# Mutations on a Minibinder for a Cupin Domain-Containing Protein

The target is a cupin domain-containing protein from Pseudomonas.

Target sequence: MALKHAGSGEVIELLPTMTTSTQISQALICAPRLEVMRLVLEAGKIIPVHSVAGPLTIQCLQGCVEVEAEGIWQSLHEHQLMFVAEGVEHALQTKVDAIVLVTLIRLQHSD

Starting minibinder: MTPIELVRAAIGEFGKVVSETVIADEKRNVYTVKFELESGIKKQAFYDYDKEKNTVELLFIFRIN

Predicted structure:
Amino acid sequence: MALKHAGSGEVIELLPTMTTSTQISQALICAPRLEVMRLVLEAGKIIPVHSVAGPLTIQCLQGCVEVEAEGIWQSLHEHQLMFVAEGVEHALQTKVDAIVLVTLIRLQHSD
Amino acid sequence: MTPIELVRAAIGEFGKVVSETVIADEKRNVYTVKFELESGIKKQAFYDYDKEKNTVELLFIFRIN
Repeated sequence: MALKHAGSGEVIELLPTMTTSTQISQALICAPRLEVMRLVLEAGKIIPVHSVAGPLTIQCLQGCVEVEAEGIWQSLHEHQLMFVAEGVEHALQTKVDAIVLVTLIRLQHSD
Repeated sequence: MTPIELVRAAIGEFGKVVSETVIADEKRNVYTVKFELESGIKKQAFYDYDKEKNTVELLFIFRIN
């Protein structure tokens, strides 16, 4: 059995009150053209440079995450969101604990 | 188990894996894996290796096809 994901119309708690269930990053939505993942990143984590075949947003829910895109490192604080265009390389790192929401649009060629 | 073996075991949670390639950054303790599931779905994931616990933790995953 694969990952547990929210169904259409189901409410997701992005910042659960506790604890061990949020120690790791988790996919919340996995639909044909849409992926939503909540990242739980302790201070000192690095997601190396990469790109995706679709546009995405990176939103800080808690703490602060450093994001490199378009040749510039920027701090993304609570209530802030960064758009990353399709194919643009980006990297993330944390200097403090952070919870981050990533929404990916996947361009399908299966038609 | 080595960190690469731990990653290979961990990606099994996403389904039956038919192939994988792991790239290690041992200096940063980050392991990048690209893998294909039996369904034909391909994914890329980043794992953090904790030397003291000898465990890997999923940092981020996304579908690449």

Every structure, gain, loss and neutral effect described here is a computational estimate, not a laboratory measurement.

## E13Q, Q44E, F46P and F60M

What happens when four binder positions change at once? E13, on helix 1, rests against the target's L3, and Q44, on strand 3, only grazes H50. F46, also on strand 3, packs against I47, P48 and H50. F60, on strand 4, fills a greasy patch made by M37, L39, I47 and V102, beside H50. The mutations are E13Q, Q44E, F46P and F60M.

This mutant is predicted to bind far worse than the starting design, which remains the current lead. The model finds no reliable placement for it, so new contacts can't be read. One likely factor is proline at 46, which suits a strand poorly and gives up an aromatic ring, but the four mutations are not separated.

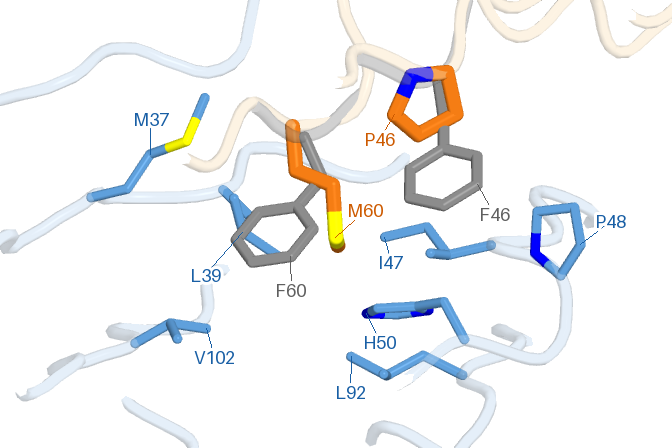
F46P and F60M laid onto the earlier design's pose, with the old side chains gray, the new ones orange and the target's M37, L39, I47, P48, H50, L92 and V102 blue. Here and below, any dashes link polar atoms that lie close in one sampled model; some don't hold up in repeat predictions, and the text doesn't count them.

## V30F, E57V, L58A and F60S

Can one strand-2 residue and three strand-4 residues be exchanged together? In the binder, V30 packs against the target's P48. E57 touches I24 and forms a salt bridge with K45. L58 packs on M37 while its backbone hydrogen-bonds to S25, and F60 covers the M37, L39, I47 patch. The mutations are V30F, E57V, L58A and F60S.

The calculation strongly disfavors the mutant, and the current lead is unchanged. Its pose is too uncertain to show what replaces the old contacts. A plausible reason is lost greasy surface, since alanine and serine are much smaller than leucine and phenylalanine.

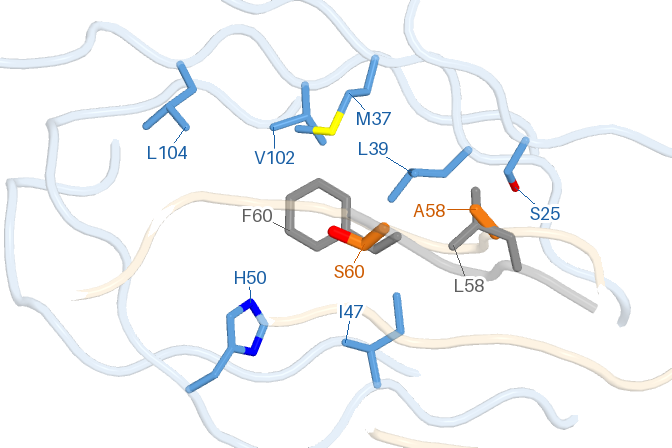
F60S and L58A, shown with the target's S25, M37, L39, I47, H50, V102 and L104.

## E13Q and L59A

How much does the strand-4 leucine matter? L59 packs its side chain on the target's L41, K45 and I47, and its backbone hydrogen-bonds to S25. Here L59A is paired with E13Q, which alters the helix residue resting on L3.

The pair is predicted to weaken binding, so the starting design stays in front. No trustworthy bound arrangement emerges for the mutant. Alanine could still offer the same backbone, but it has far less side chain to cover L41 and I47, which probably contributes. E13Q may also play a part.

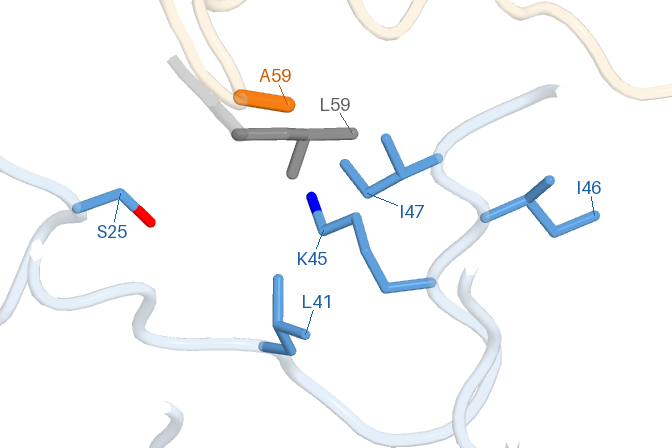
L59A, shown with the target's S25, L41, K45, I46 and I47.

## V30T, F60L, F62P and R63Q

Would the end of strand 4 accept a different set of side chains? F60 sits on the M37, L39, I47 patch, and F62 packs on the target's H50 and V52. R63 packs on R106, a neighbor of like charge, while its backbone hydrogen-bonds to E35. The mutations F60L, F62P and R63Q come with V30T, which changes the valine against P48.

The prediction is strongly harmful, and the current lead holds. The mutant's position on the target can't be modelled with confidence. Proline at 62 is a reasonable suspect, because it fits poorly within a strand and lacks the aromatic ring, though nothing isolates it from its companions.

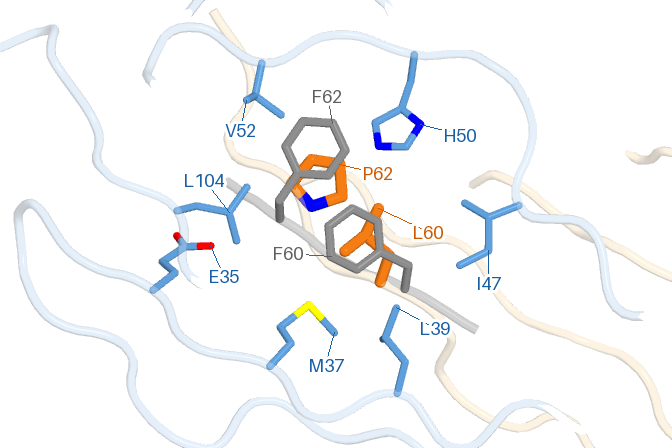
F60L and F62P, shown with the target's E35, M37, L39, I47, H50, V52 and L104.

## V30T, I61R, F62Y and R63H

What if position 62 stays aromatic while its neighbors change? F62Y keeps a ring near the target's H50 and V52. Alongside it, I61R replaces an isoleucine that packs on M37, R63H replaces the arginine beside R106, and V30T again alters the contact with P48.

This mutant, too, is predicted to bind far worse than the current lead, which is retained. Without a dependable pose, the fate of each contact is unknown. I61R may be part of the cause, as it puts a charge where a greasy side chain met M37, but the tyrosine and the other two mutations remain possible contributors.

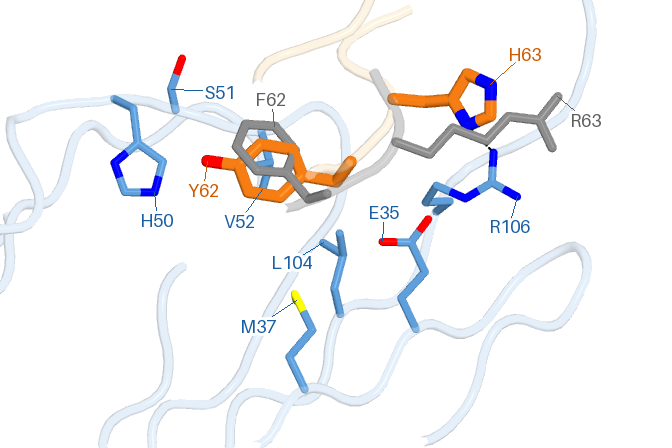
F62Y and R63H, shown with the target's E35, M37, H50, S51, V52, L104 and R106.

## V30Y and T32I

Does strand 2 have room for bulkier residues? V30 is a compact side chain against the target's P48, and T32 barely reaches the same proline. The mutations V30Y and T32I enlarge both.

The calculation disfavors the pair, leaving the current lead in place. The model can't settle on how this mutant sits, so any new contacts stay hidden. Extra size beside P48 may be hard to accommodate, with tyrosine the larger change, but the two mutations can't be judged apart.

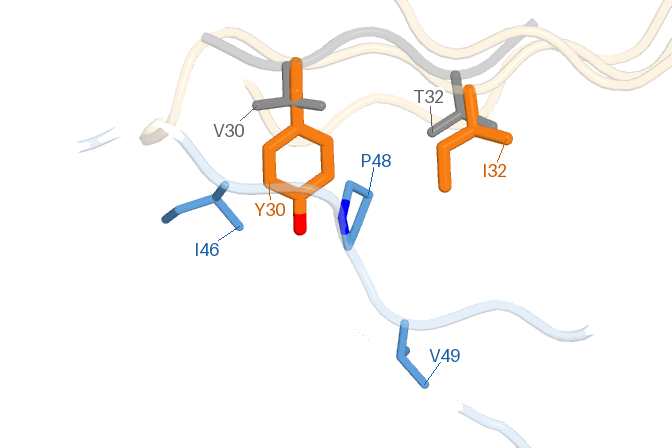
V30Y and T32I, shown with the target's I46, P48 and V49.

## F14D and F60E

Can two phenylalanines give way to acids? F14, on helix 1, packs against the target's L3. F60, on strand 4, covers M37, L39, I47 and V102 and touches H50. The mutations are F14D and F60E.

The mutant is predicted to bind worse, and the starting design is still the current lead. Its interface isn't resolved well enough to describe. The likely trouble is polarity: both mutations put a negative charge where an aromatic ring met greasy target residues. Their separate shares are unknown.

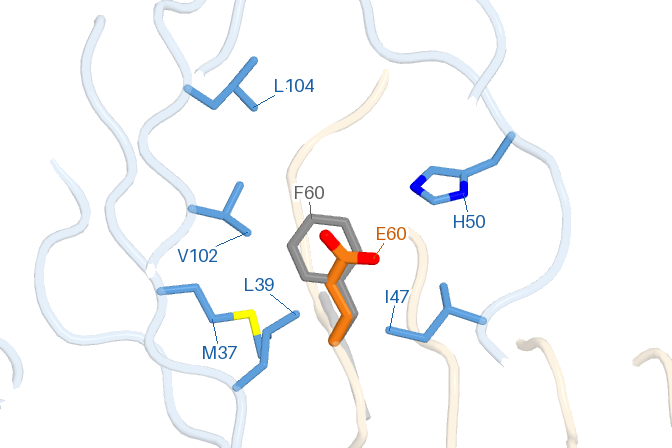
F60E, shown with the target's M37, L39, I47, H50, V102 and L104.

## T32I and F60G

What if the side chain at 60 is removed altogether? F60G leaves only a hydrogen where the ring packed on the target's M37, L39, I47, H50 and V102. It is joined by T32I, at the threonine that just brushes P48.

The prediction is harmful, and the lead doesn't change. The model offers no firm pose for the mutant. Glycine can't cover the greasy patch that the phenylalanine filled, which is a sensible partial explanation, with T32I as an unresolved second factor.

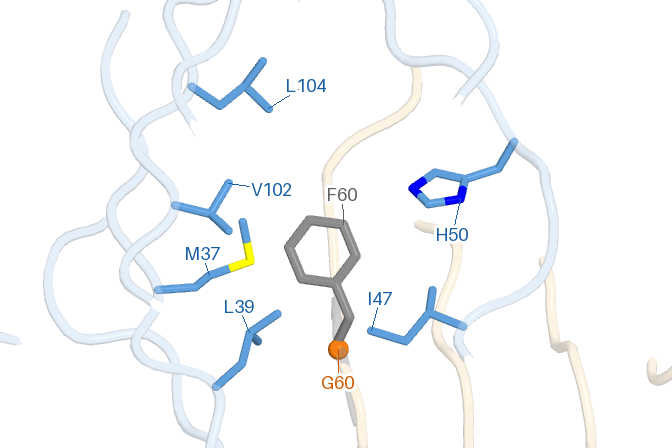
F60G, shown with the target's M37, L39, I47, H50, V102 and L104.

## F46L and D48A

Is strand 3 tolerant of simpler side chains? F46 packs on the target's I47, P48 and H50, while D48 forms a salt bridge with K45. F46L keeps a greasy residue but drops the ring, and D48A removes the acid.

Together they are predicted to weaken binding greatly, so the starting design is kept. Where the mutant would sit is unclear. Losing the attraction between D48 and K45 is one likely cost, and losing the ring at 46 may be another.

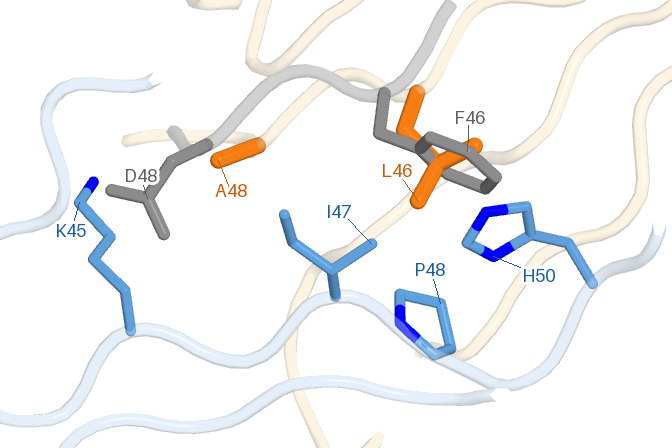
F46L and D48A, shown with the target's K45, I47, P48 and H50.

## R28N and F60K

Could a long, charged side chain serve at position 60? F60K replaces the ring over the target's M37, L39, I47, H50 and V102. R28N, in a binder loop, shortens a residue that packs on I46.

This mutant is predicted to bind better, and it becomes the current lead. K60 still packs on M37, L39 and I47, loses V102, and gains hydrogen bonds to H50 and H90. N28 keeps its contact with I46. Lysine probably works because its long carbon chain can lie on greasy residues while its polar end meets the histidines, though R28N may share the credit.

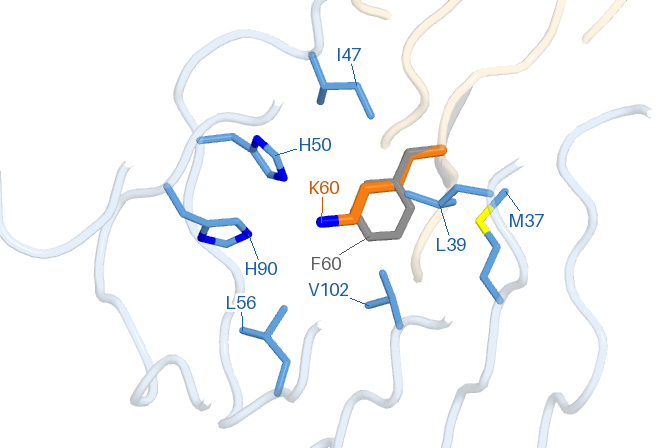
F60K, shown with the target's M37, L39, I47, H50, L56, H90 and V102.

## V30T and E57L

With K60 now in place, can position 57 turn greasy? In the new lead, E57 only lightly touches the target's V40 and K45. E57L removes its charge, and V30T once more changes the valine packed on P48.

The calculation strongly disfavors the mutant, and the lead carrying N28 and K60 remains. No reliable pose is available for comparison. Leucine can't offer K45 the attraction an acid can, which may matter, but V30T could account for some or all of the loss.

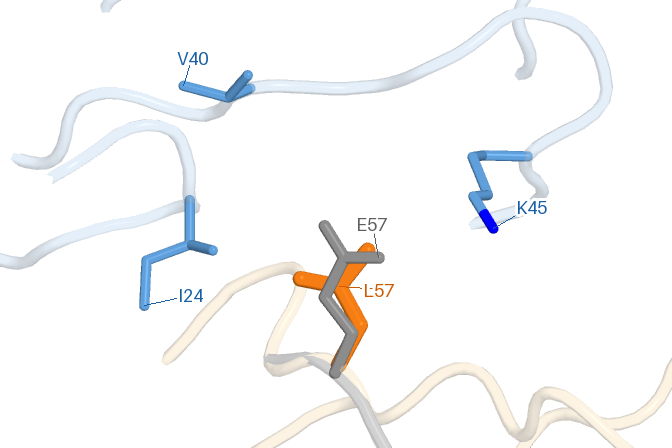
E57L laid onto the earlier design's pose, with the target's I24, V40 and K45.

## F46H and L58Y

Can a smaller, more polar ring replace F46 while a large one replaces L58? F46 packs on the target's I47, P48 and H50. L58 touches M37, and its backbone hydrogen-bonds to S25. The mutations are F46H and L58Y.

The pair is predicted to be severely harmful, and the current lead stays. The mutant's bound position can't be trusted. Histidine is more polar than phenylalanine and so probably suits I47 and P48 less well, while the bulk of tyrosine at 58 is an equally open possibility.

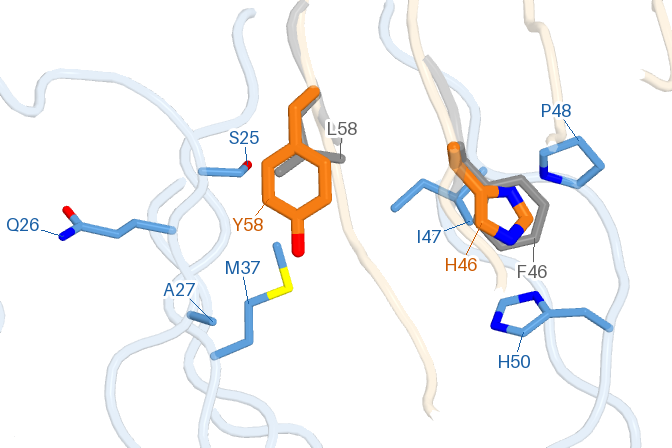
L58Y and F46H laid onto the earlier design's pose, with the target's S25, Q26, A27, M37, I47, P48 and H50.

## D48H and K60M

What if both strands lose polar links to the target? D48 has its salt bridge with K45, and K60 hydrogen-bonds to H50 and H90 while packing on M37, L39 and I47. The mutations are D48H and K60M.

The mutant is predicted to strengthen binding and takes over as the current lead. H48 still packs on K45 without the salt bridge. M60 keeps M37, L39 and I47 but not the hydrogen bonds, and the unchanged V30 now also reaches I46. Methionine's long, uncharged side chain plausibly suits the greasy patch, but the contacts don't settle which mutation helps.

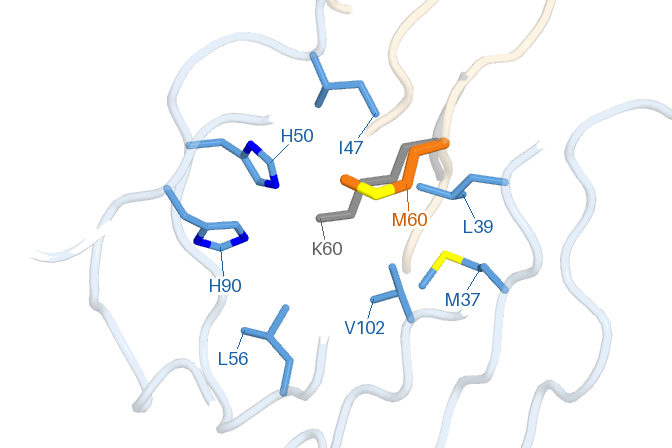
K60M, shown with the target's M37, L39, I47, H50, L56, H90 and V102.

## G12K, F14Y, E57Q and I61A

Do mutations at the margins matter? In the current lead, G12 and F14 on helix 1 have no steady target contact. On strand 4, E57 barely touches V40 and K45, and I61 barely touches M37. The mutations are G12K, F14Y, E57Q and I61A.

The calculation favors this mutant, which becomes the new lead. K12 and Y14 still make no steady contact, A61 still grazes M37, and Q57 adds only a light touch on E42. These small changes don't explain the gain, and it can't be assigned to any one mutation.

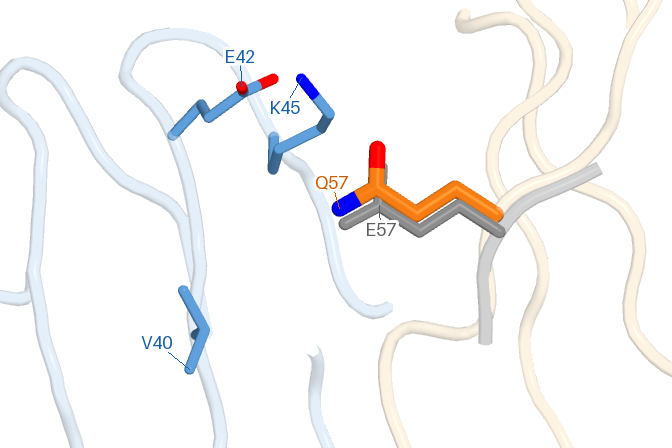
E57Q, shown with the target's V40, E42 and K45.

## I23E, H48D, F62H and R63Q

Would restoring the acid at 48 help in this new setting? H48 packs on the target's K45. F62 packs on M37, H50, V52 and L104, and R63 packs on R106 with its backbone hydrogen-bonded to E35. I23, on strand 1, has no steady contact. The mutations are H48D, F62H, R63Q and I23E.

The mutant is predicted to bind much worse, so the current lead survives. D48 does regain its salt bridge with K45, and Q63 keeps both the packing and the backbone bond. H62, however, loses H50 and L104. Its smaller, more polar ring likely covers this greasy pocket less well, though I23E and R63Q are not ruled out.

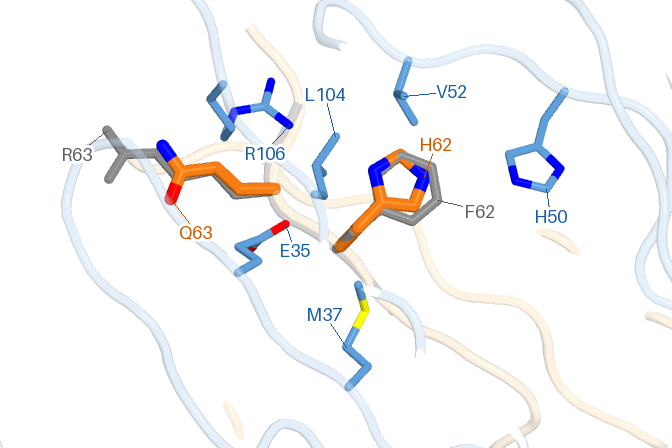
F62H and R63Q, shown with the target's E35, M37, H50, V52, L104 and R106.

## V30M and H48F

Can larger greasy residues improve the edge of the interface? V30 packs on the target's I46 and P48, and H48 packs on K45. The mutations are V30M and H48F.

They are predicted to weaken binding greatly, and the current lead is not replaced. M30 keeps P48 but loses I46, F48 still packs on K45, and the unchanged M60 loses H50. The longer methionine seems to fit less well than compact valine, but H48F may also be costly.

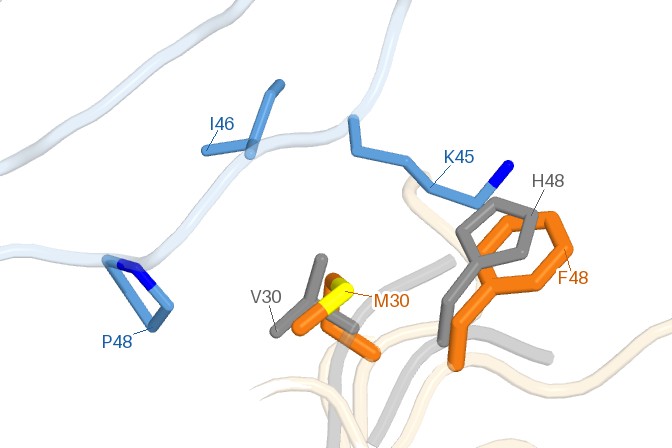
V30M and H48F, shown with the target's K45, I46 and P48.

## The Complete Design

The overall best is the mutant that adds G12K, F14Y, E57Q and I61A to the lead already carrying R28N, D48H and F60M. It is predicted to bind far better than the starting design.

Final minibinder: MTPIELVRAAIKEYGKVVSETVIADEKNNVYTVKFELESGIKKQAFYHYDKEKNTVQLLMAFRIN

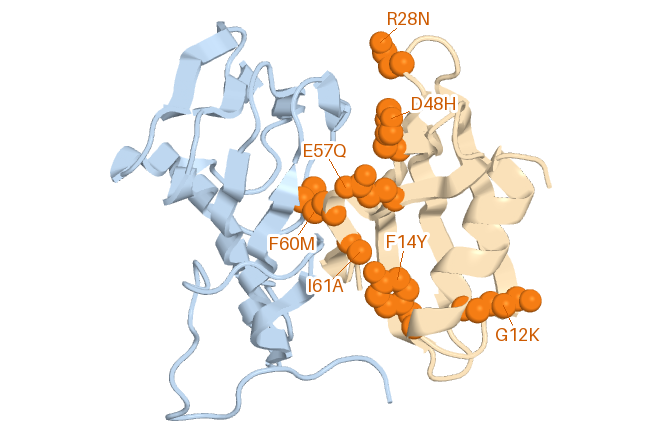
The whole final complex, with the target pale blue, the binder pale orange and the side chains that differ from the start as orange spheres.

## What This Target Wants from a Binder

The predictions favor a greasy strand 4. L59 covers the target's L41 and I47, while F62 fills the pocket of M37, V52 and L104 beside H50. Every mutant that changes either residue fares worse, though always with other mutations present. The backbones of L59 and R63 also hydrogen-bond to S25 and E35, so strand-breaking residues such as proline are a risk here.

Position 60 faces M37, L39 and I47 and favors a long, flexible side chain. Lysine and then methionine appear in improved mutants, while serine, glycine, glutamate and leucine appear only in weaker ones. Company matters: methionine also appears in a poor mutant, beside F46P.

On strand 3, keep the phenylalanine at 46 against I47, P48 and H50, since proline, leucine and histidine all occur in losing sets. Position 48 meets K45 and seems to prefer a polar residue: histidine serves in the best design, whereas alanine and phenylalanine occur in poor ones. A salt bridge there is not essential.

On strand 2, compact valine at 30 is the safest choice beside I46 and P48, as threonine, phenylalanine, tyrosine and methionine all arrive in weaker mutants. At 57, near K45, glutamate or glutamine looks safer than valine or leucine. Because every mutant combines mutations, these are leanings rather than proven rules for single positions.